# A nanobody against a YCII-related domain, one mutant at a time

An exposed valine on a target helix sat in the middle of this site, with glycines and an arginine along the same helix and a short strand nearby. The target was a YCII-related domain-containing protein from an Actinomycetes bacterium, and the binder was a nanobody. All structures and outcomes here were computed from predicted interfaces, not measured.

Target sequence: MRDAKTVALVLRGHAWRDELTMREQAEIGGHLGLMVRLSREGVIEAAGPFSLPDERLEGDALGFILFADADLETATQALEDDPARAAGTVAYKVLPWYR

Starting nanobody: QVQLVESGGGLVQAGGSLRLSCAASGRIYSTDVMGWFRQAPGKEREFVAVVVDSGRYTDYAHSVKGRFTISRDNAKNTVYLQMNSLKPEDTAVYYCAVLGFGYRGFQPAYWGQGTQVTVSS

Computed backbone of the complex, before any changes:
Amino acid sequence: MRDAKTVALVLRGHAWRDELTMREQAEIGGHLGLMVRLSREGVIEAAGPFSLPDERLEGDALGFILFADADLETATQALEDDPARAAGTVAYKVLPWYR
Amino acid sequence: QVQLVESGGGLVQAGGSLRLSCAASGRIYSTDVMGWFRQAPGKEREFVAVVVDSGRYTDYAHSVKGRFTISRDNAKNTVYLQMNSLKPEDTAVYYCAVLGFGYRGFQPAYWGQGTQVTVSS
Repeated sequence: MRDAKTVALVLRGHAWRDELTMREQAEIGGHLGLMVRLSREGVIEAAGPFSLPDERLEGDALGFILFADADLETATQALEDDPARAAGTVAYKVLPWYR
Repeated sequence: QVQLVESGGGLVQAGGSLRLSCAASGRIYSTDVMGWFRQAPGKEREFVAVVVDSGRYTDYAHSVKGRFTISRDNAKNTVYLQMNSLKPEDTAVYYCAVLGFGYRGFQPAYWGQGTQVTVSS
């Protein structure tokens, strides 16, 4: 079958505040809480930011998520409950990653 | 860079309560992920509880949900585990941890030395 993993890029959303650091953004704690839960459930294999918590975002991408076994639709559904997404702080781009 | 010291363990009868504390030294942020793990003799270390923010986001192992409560005091740089309705199967060394961003998801980056909890029947 297809030799691909699902990844998500975590991108600045429409409500992202450029004058604030990563840790100061609205609902970023909720985003981290979701990442912890999905990691414990084995839904995500790896996740990490491109910047440290006390830095400001340079560019559009905050970080990435590598899913363990989810297809694109399942991964998208897993991310729907992110409070930071609901607040507009982050946006997701879910992509196949062919190895 | 971060040191974690657990305290509050001891011997308690089944049905009793204990409160564990984990004092952190070094830089800890409110958005850092902190948690408790435990290891019973002959078993692998297992997840117990996790807290993010000042306590806004928590999660628990199924076996302790409803009996244990994790909390956090950022001003004291301390995480707590309130353990109620203790059972003999809760007997273990309890470890505090900071979970860091790593190559393999949210995994413990720093561990404490552990505190023994023994629950007698």

Numbering runs sequentially along each chain, not by an antibody scheme. Initially, the nanobody's Val33, Val50 and Phe106 surrounded that valine, target Val36, while its Arg27, Arg56 and Asp59 formed salt bridges with target Asp54, Glu27 and Arg40, respectively. Each mutant was built from and compared with the best design so far, the incumbent. Every replacement was in the nanobody.

## The helix face and its surroundings

Y57F with F106Y left predicted binding about the same. In CDR2, Phe57 lay against target Gly33 as the tyrosine had. In CDR3, Tyr106 kept target Val36 and reached Met35, but lacked the earlier backbone hydrogen bond to Ser39. The starting design remained the incumbent.

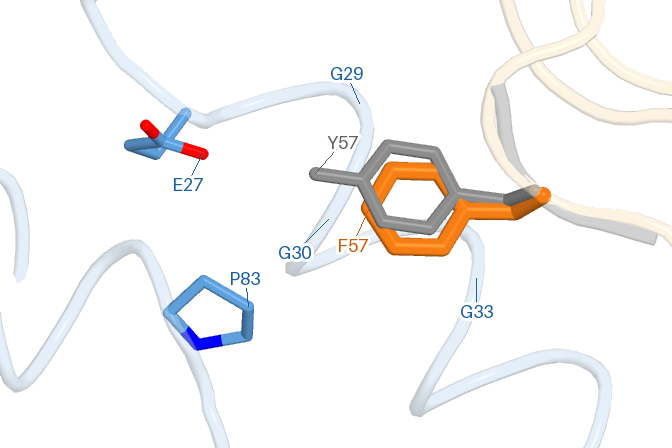
Y57F near target Glu27, Gly29, Gly30 and Gly33, with the old side chain gray, the new one orange and target residues blue. These views use one predicted model apiece and draw its polar contacts as dashes; the text goes by what most predictions agree on, which may be fewer bonds.

Y103V also made no real difference to predicted binding and was not kept. Both tyrosine and valine only grazed target Ala46, so the ring probably contributed little.

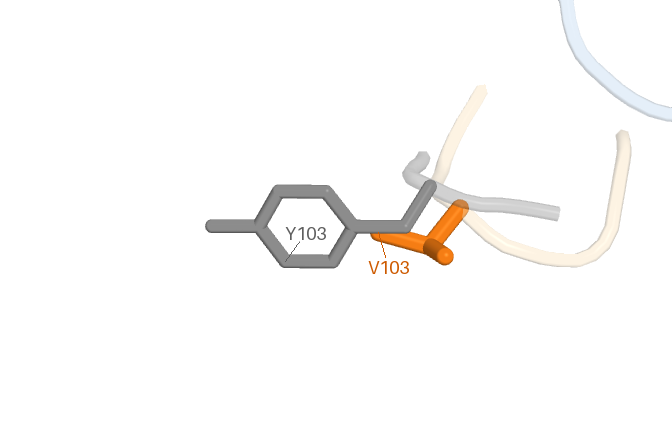
Y103V, with no target residue close enough to draw.

Y29R with D59R made predicted binding far weaker, and the complex could not be placed reliably. Tyr29 had leaned on target Arg23, and Asp59 had paired with target Arg40. Each replacement put a positive charge where an arginine had been the partner, so repulsion was plausible, though neither was tested alone.

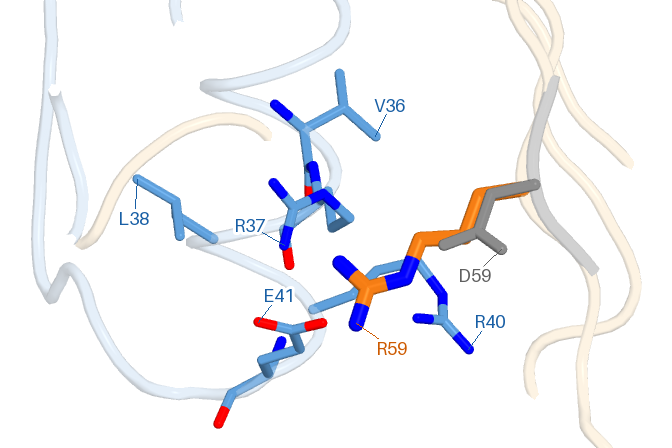
D59R laid onto the earlier design's pose, near target Val36, Arg37, Arg40 and Glu41.

## CDR3 along the strand

With F101Q, predicted binding grew stronger. Phenylalanine had only brushed target Leu32, Ala47, Gly48 and Pro49, whereas glutamine settled against Ala47 and Gly48. The nanobody's Asp32 and Val52 also gained contact with target Leu32. The flexible side chain may have let the loop seat better, and this mutant became the incumbent.

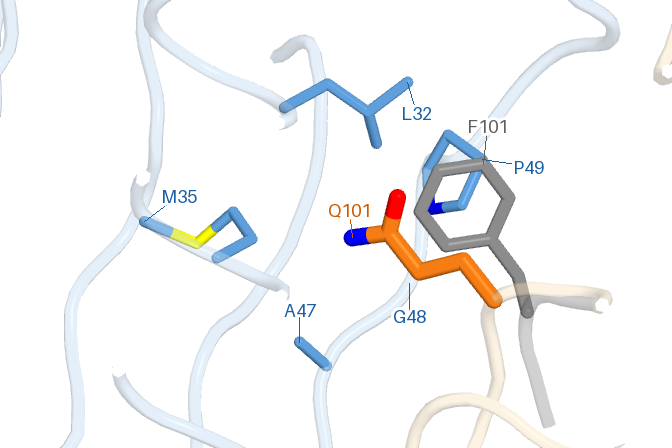
F101Q among target Leu32, Met35, Ala47, Gly48 and Pro49.

R104G strengthened predicted binding again and was carried forward. Arginine had hardly engaged target Glu45 despite their opposite charges, but glycine formed a main-chain hydrogen bond with it. Phe106 also gained a backbone hydrogen bond to target Ser39. Glycine's conformational freedom probably helped the loop align with the strand.

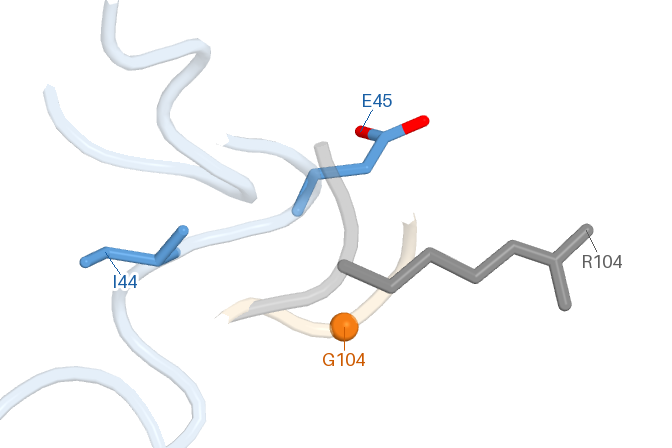
R104G by target Ile44 and Glu45, with the old binder laid onto the new pose.

Predicted binding became far weaker with G102Y. Gly102 had been hydrogen-bonded to target Ala47, backbone to backbone, while tyrosine merely skimmed Ala46 and Ala47. Gln101 also lost target Gly48, suggesting that the ring disturbed the loop's fit.

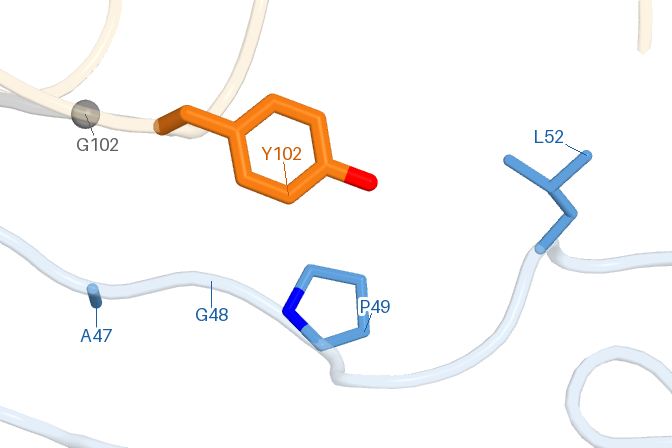
G102Y near target Ala47, Gly48, Pro49 and Leu52.

## CDR2 and its neighboring loops

Y57F, now on its own, gave weaker predicted binding. The ring still covered target Gly33 and Val36, but without its hydroxyl it no longer reached Arg37. The earlier neutral result had involved a different background and a second replacement, either of which could have masked a cost.

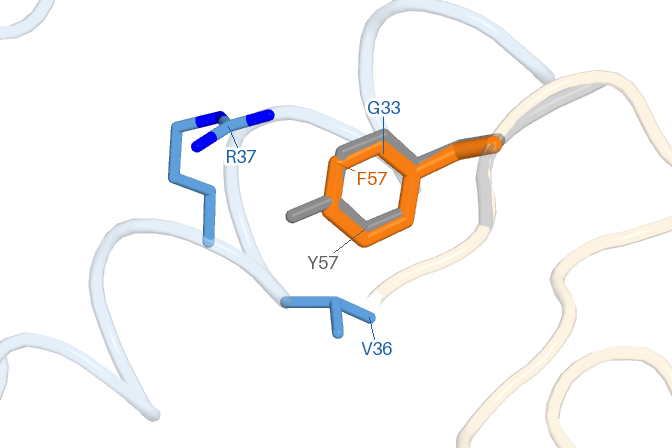
Y57F beside target Gly33, Val36 and Arg37.

R56N weakened predicted binding too. Asparagine stayed against target Gly29 but, being short and neutral, could not maintain arginine's salt bridge with Glu27. New contacts elsewhere, including a hydrogen bond from Tyr103 to target Glu45, apparently did not compensate.

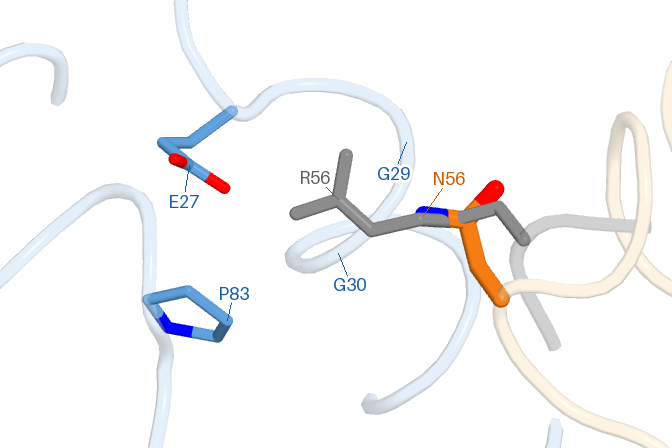
R56N near target Glu27, Gly29, Gly30 and Pro83.

For G102S, predicted binding was weaker. Serine barely met target Ala46, and the main-chain bond to Ala47 disappeared, as did Phe106's bond to target Ser39. Even a small side chain seemed to interfere here.

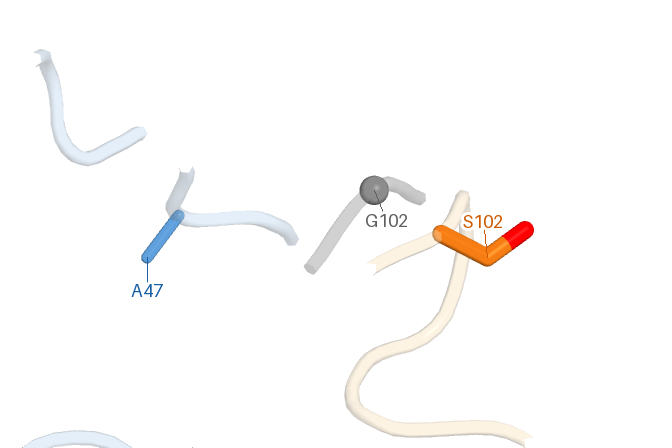
G102S beside target Ala47.

Combining Y29V and G104L produced far weaker predicted binding. Tyr29 had made a backbone hydrogen bond to target Arg23 and rested on Leu52, Pro53 and Asp54, while Gly104 had bonded to target Glu45. Neither new residue held a stable contact, and Gln101 and Gly102 lost their contacts with target Ala47. That suggested CDR3 had loosened from the strand, but the two effects could not be separated.

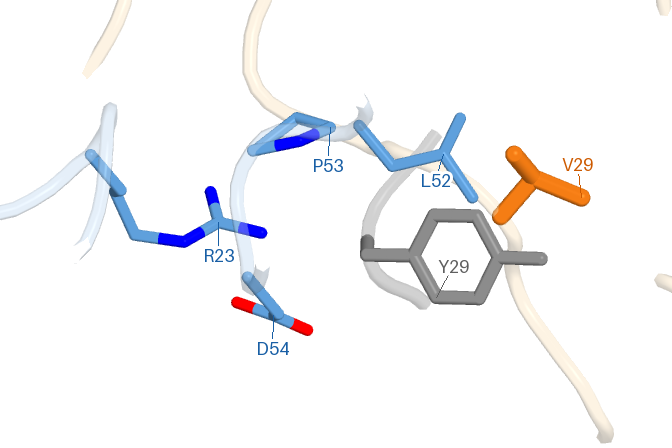
Y29V near target Arg23, Leu52, Pro53 and Asp54.

V33W left predicted binding far weaker, with no trustworthy docked arrangement. This CDR1 valine had packed against target Val36, and the much larger indole probably could not fit in its place.

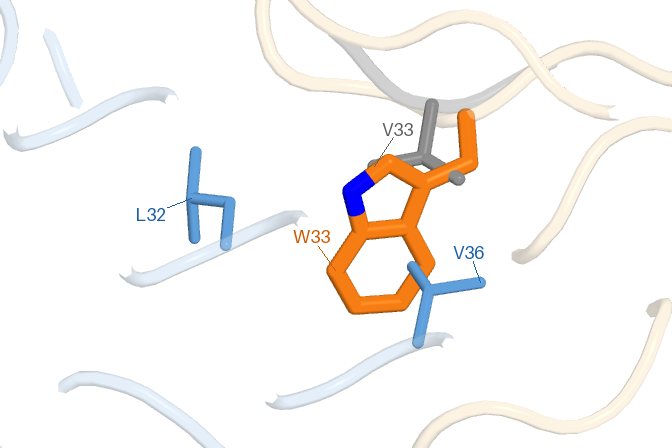
V33W by target Leu32 and Val36.

Under R56Q, predicted binding was far weaker. Glutamine lost the salt bridge to target Glu27 and only grazed Gly29 and Gly30. Both neutral amides thus pointed to a role for the charge, although the contacts did not fully explain why glutamine fared worse than asparagine.

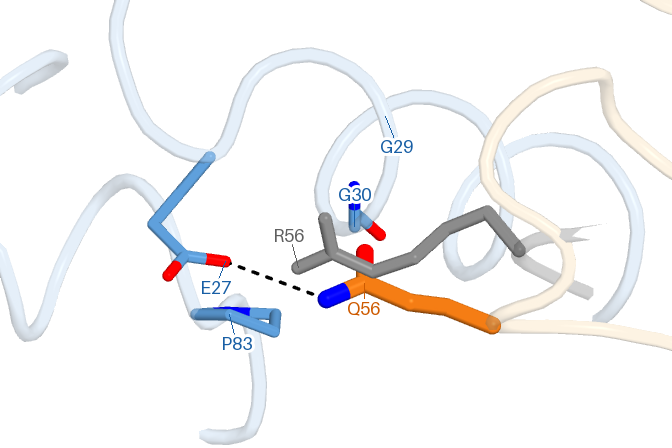
R56Q near target Glu27, Gly29, Gly30 and Pro83.

## The hydrophobic patch and its borders

F106W made predicted binding much weaker. Tryptophan touched target Leu32, Met35 and Val36 just as phenylalanine had, but the backbone hydrogen bond to Ser39 was gone. The nanobody's Val52 also came off target Leu32, so the extra bulk may have disturbed neighboring packing.

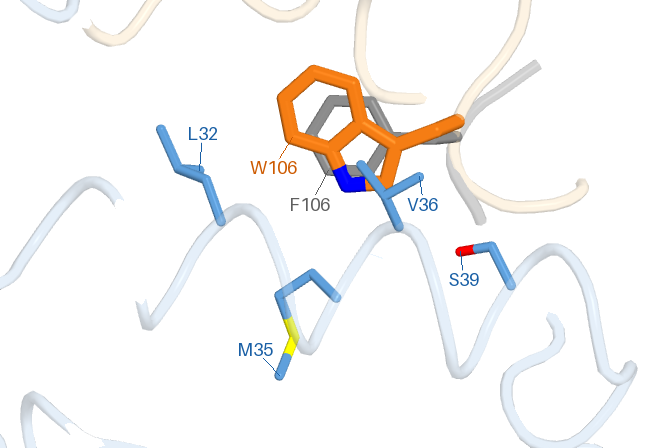
F106W with target Leu32, Met35, Val36 and Ser39.

Q101W together with F106I yielded far stronger predicted binding, making this the new incumbent. Trp101 retained glutamine's contacts with target Ala47, Gly48 and Pro49 and extended onto Leu32 and Met35. Ile106 gave up target Leu32 but kept Met35, Val36 and the Ser39 bond. New hydrogen bonds linked Tyr57 to target Glu27 and Gly104 to target Ser39. The smaller isoleucine may have made room for the indole to span helix and strand, but neither replacement was tested alone.

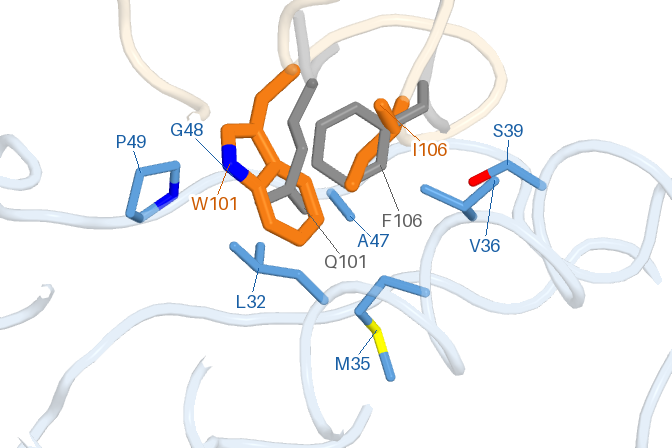
Q101W and F106I with target Leu32, Met35, Val36, Ser39, Ala47, Gly48 and Pro49.

G102L sharply weakened predicted binding. Leucine traded glycine's main-chain bond with target Ala47 for a glancing touch, and Gly104 lost its bond to target Ser39. As with tyrosine and serine, a side chain appeared to spoil the backbone pairing.

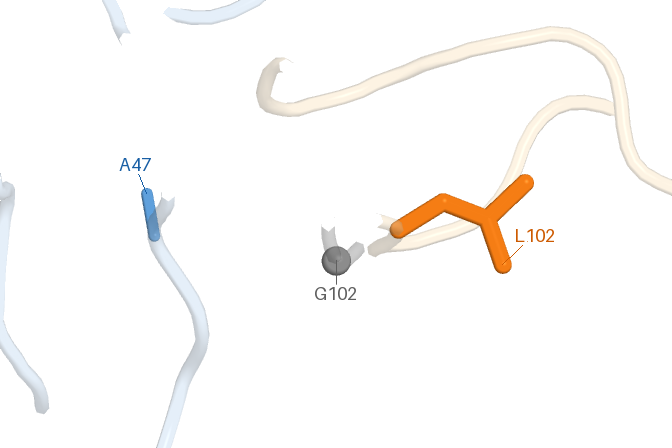
G102L beside target Ala47.

Predicted binding was essentially unchanged by Y29T, so the incumbent stayed. Tyr29 by now only brushed target Pro53, and threonine sat just as lightly by Leu52 and Pro53. Tyr57's hydrogen bond to target Glu27 vanished without an evident cost.

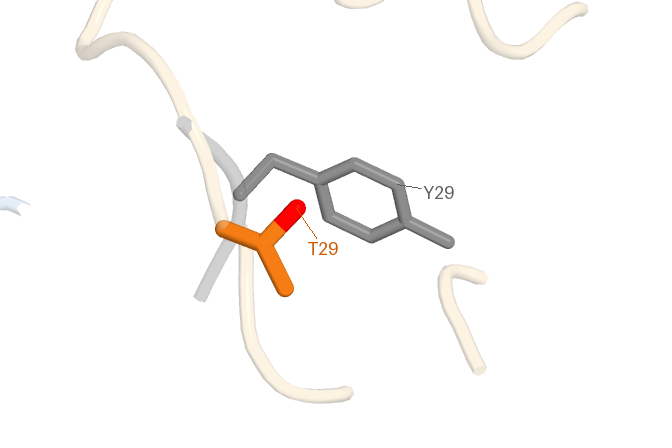
Y29T, with no target residue near enough to draw.

G102W resulted in far weaker predicted binding. The indole did pack against target Ala47 and Gly48, but the main-chain bond was lost and the nanobody shifted, taking Tyr57 away from target Glu27, Gly29 and Gly30. The added packing seemed a poor exchange for the original alignment.

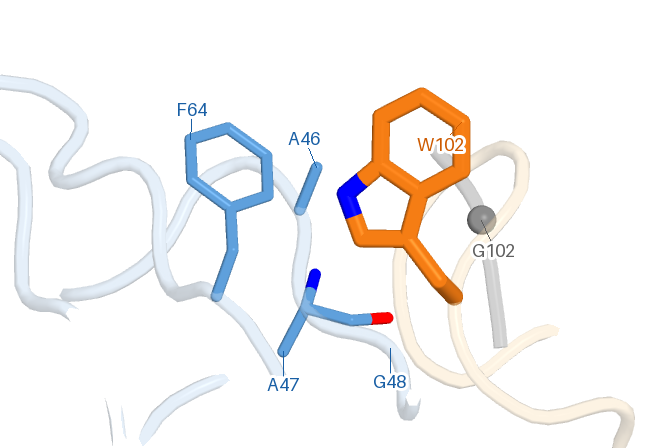
G102W among target Ala46, Ala47, Gly48 and Phe64.

The pair I28T and W101M left predicted binding much weaker. Ile28 had only grazed target Asp54, and threonine made no lasting contact. Met101 kept target Met35 and the strand but missed Leu32. Val33 also lost target Val36, and Gly104 its bond to target Ser39. Losing the broad indole was the likelier cause, though I28T could have contributed.

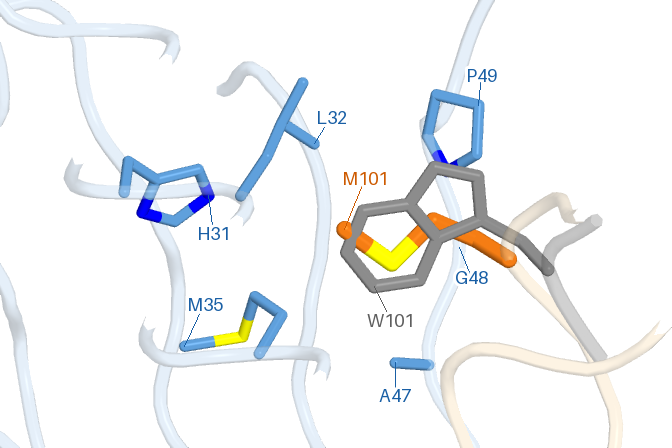
W101M near target His31, Leu32, Met35, Ala47, Gly48 and Pro49.

S30G with V52Y gave weaker predicted binding. Position 30 stayed in faint contact with target Pro49, Leu52 and Pro53. Tyr52 lay on target Gly33 instead of valine's partners, Gly29 and Leu32, and Val50 lost target Val36. The ring may have crowded the helix, although glycine's added flexibility could also have mattered.

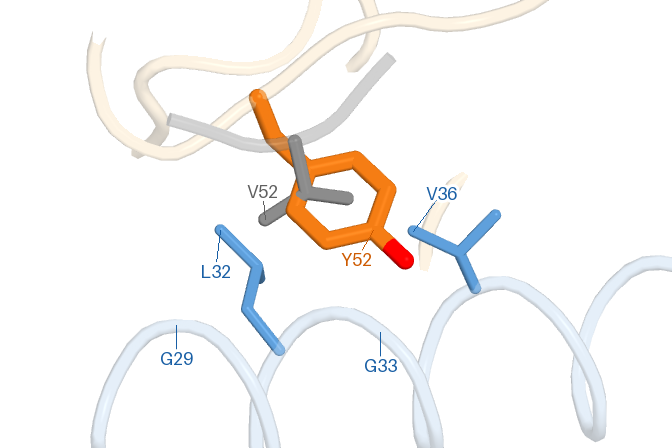
V52Y beside target Gly29, Leu32, Gly33 and Val36.

## The whole interface

The best design overall was the Q101W and F106I mutant, differing from the start by F101W, R104G and F106I. Its predicted binding was far stronger than the starting nanobody's, and its interface was modelled with confidence.

Final nanobody: QVQLVESGGGLVQAGGSLRLSCAASGRIYSTDVMGWFRQAPGKEREFVAVVVDSGRYTDYAHSVKGRFTISRDNAKNTVYLQMNSLKPEDTAVYYCAVLGWGYGGIQPAYWGQGTQVTVSS

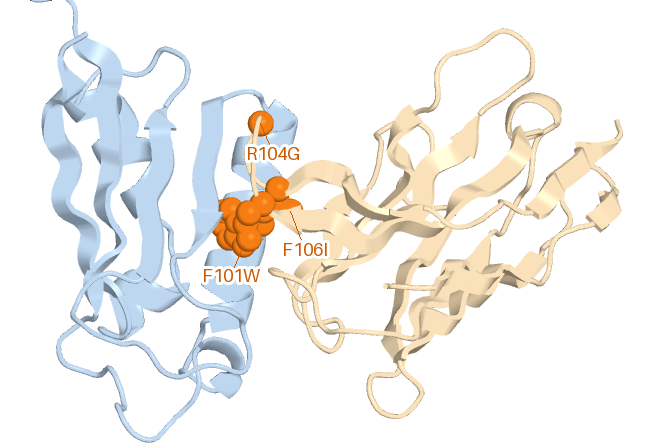
The final complex, with the target pale blue, the nanobody pale orange and side chains that differ from the start as orange spheres.

The predictions favored a CDR3 whose backbone paired with the target's strand, using Gly102 opposite Ala47 and Gly104 opposite Glu45. Beside it, they favored Trp101 spanning target Leu32, Met35 and Ala47 to Pro49, in combination with the compact Ile106 on target Met35 and Val36. Small hydrophobic side chains suited the helix face, with Val33 and Val50 on target Val36, and Val52 on target Gly29 and Leu32.

Around this core, the final model paired the nanobody's Asp32 with target Arg23, Asp59 with target Arg40, and Tyr57 with target Glu27. Arginine was preferred at 56 when tested, though its salt bridge was not among the final model's main contacts. Positions 29 and 103 each tolerated a smaller residue. The predictions argued against any side chain at 102, tryptophan at 33 or 106, neutral amides at 56 and, more tentatively, bulk at 52 or 104 and positive charges facing the target's arginines.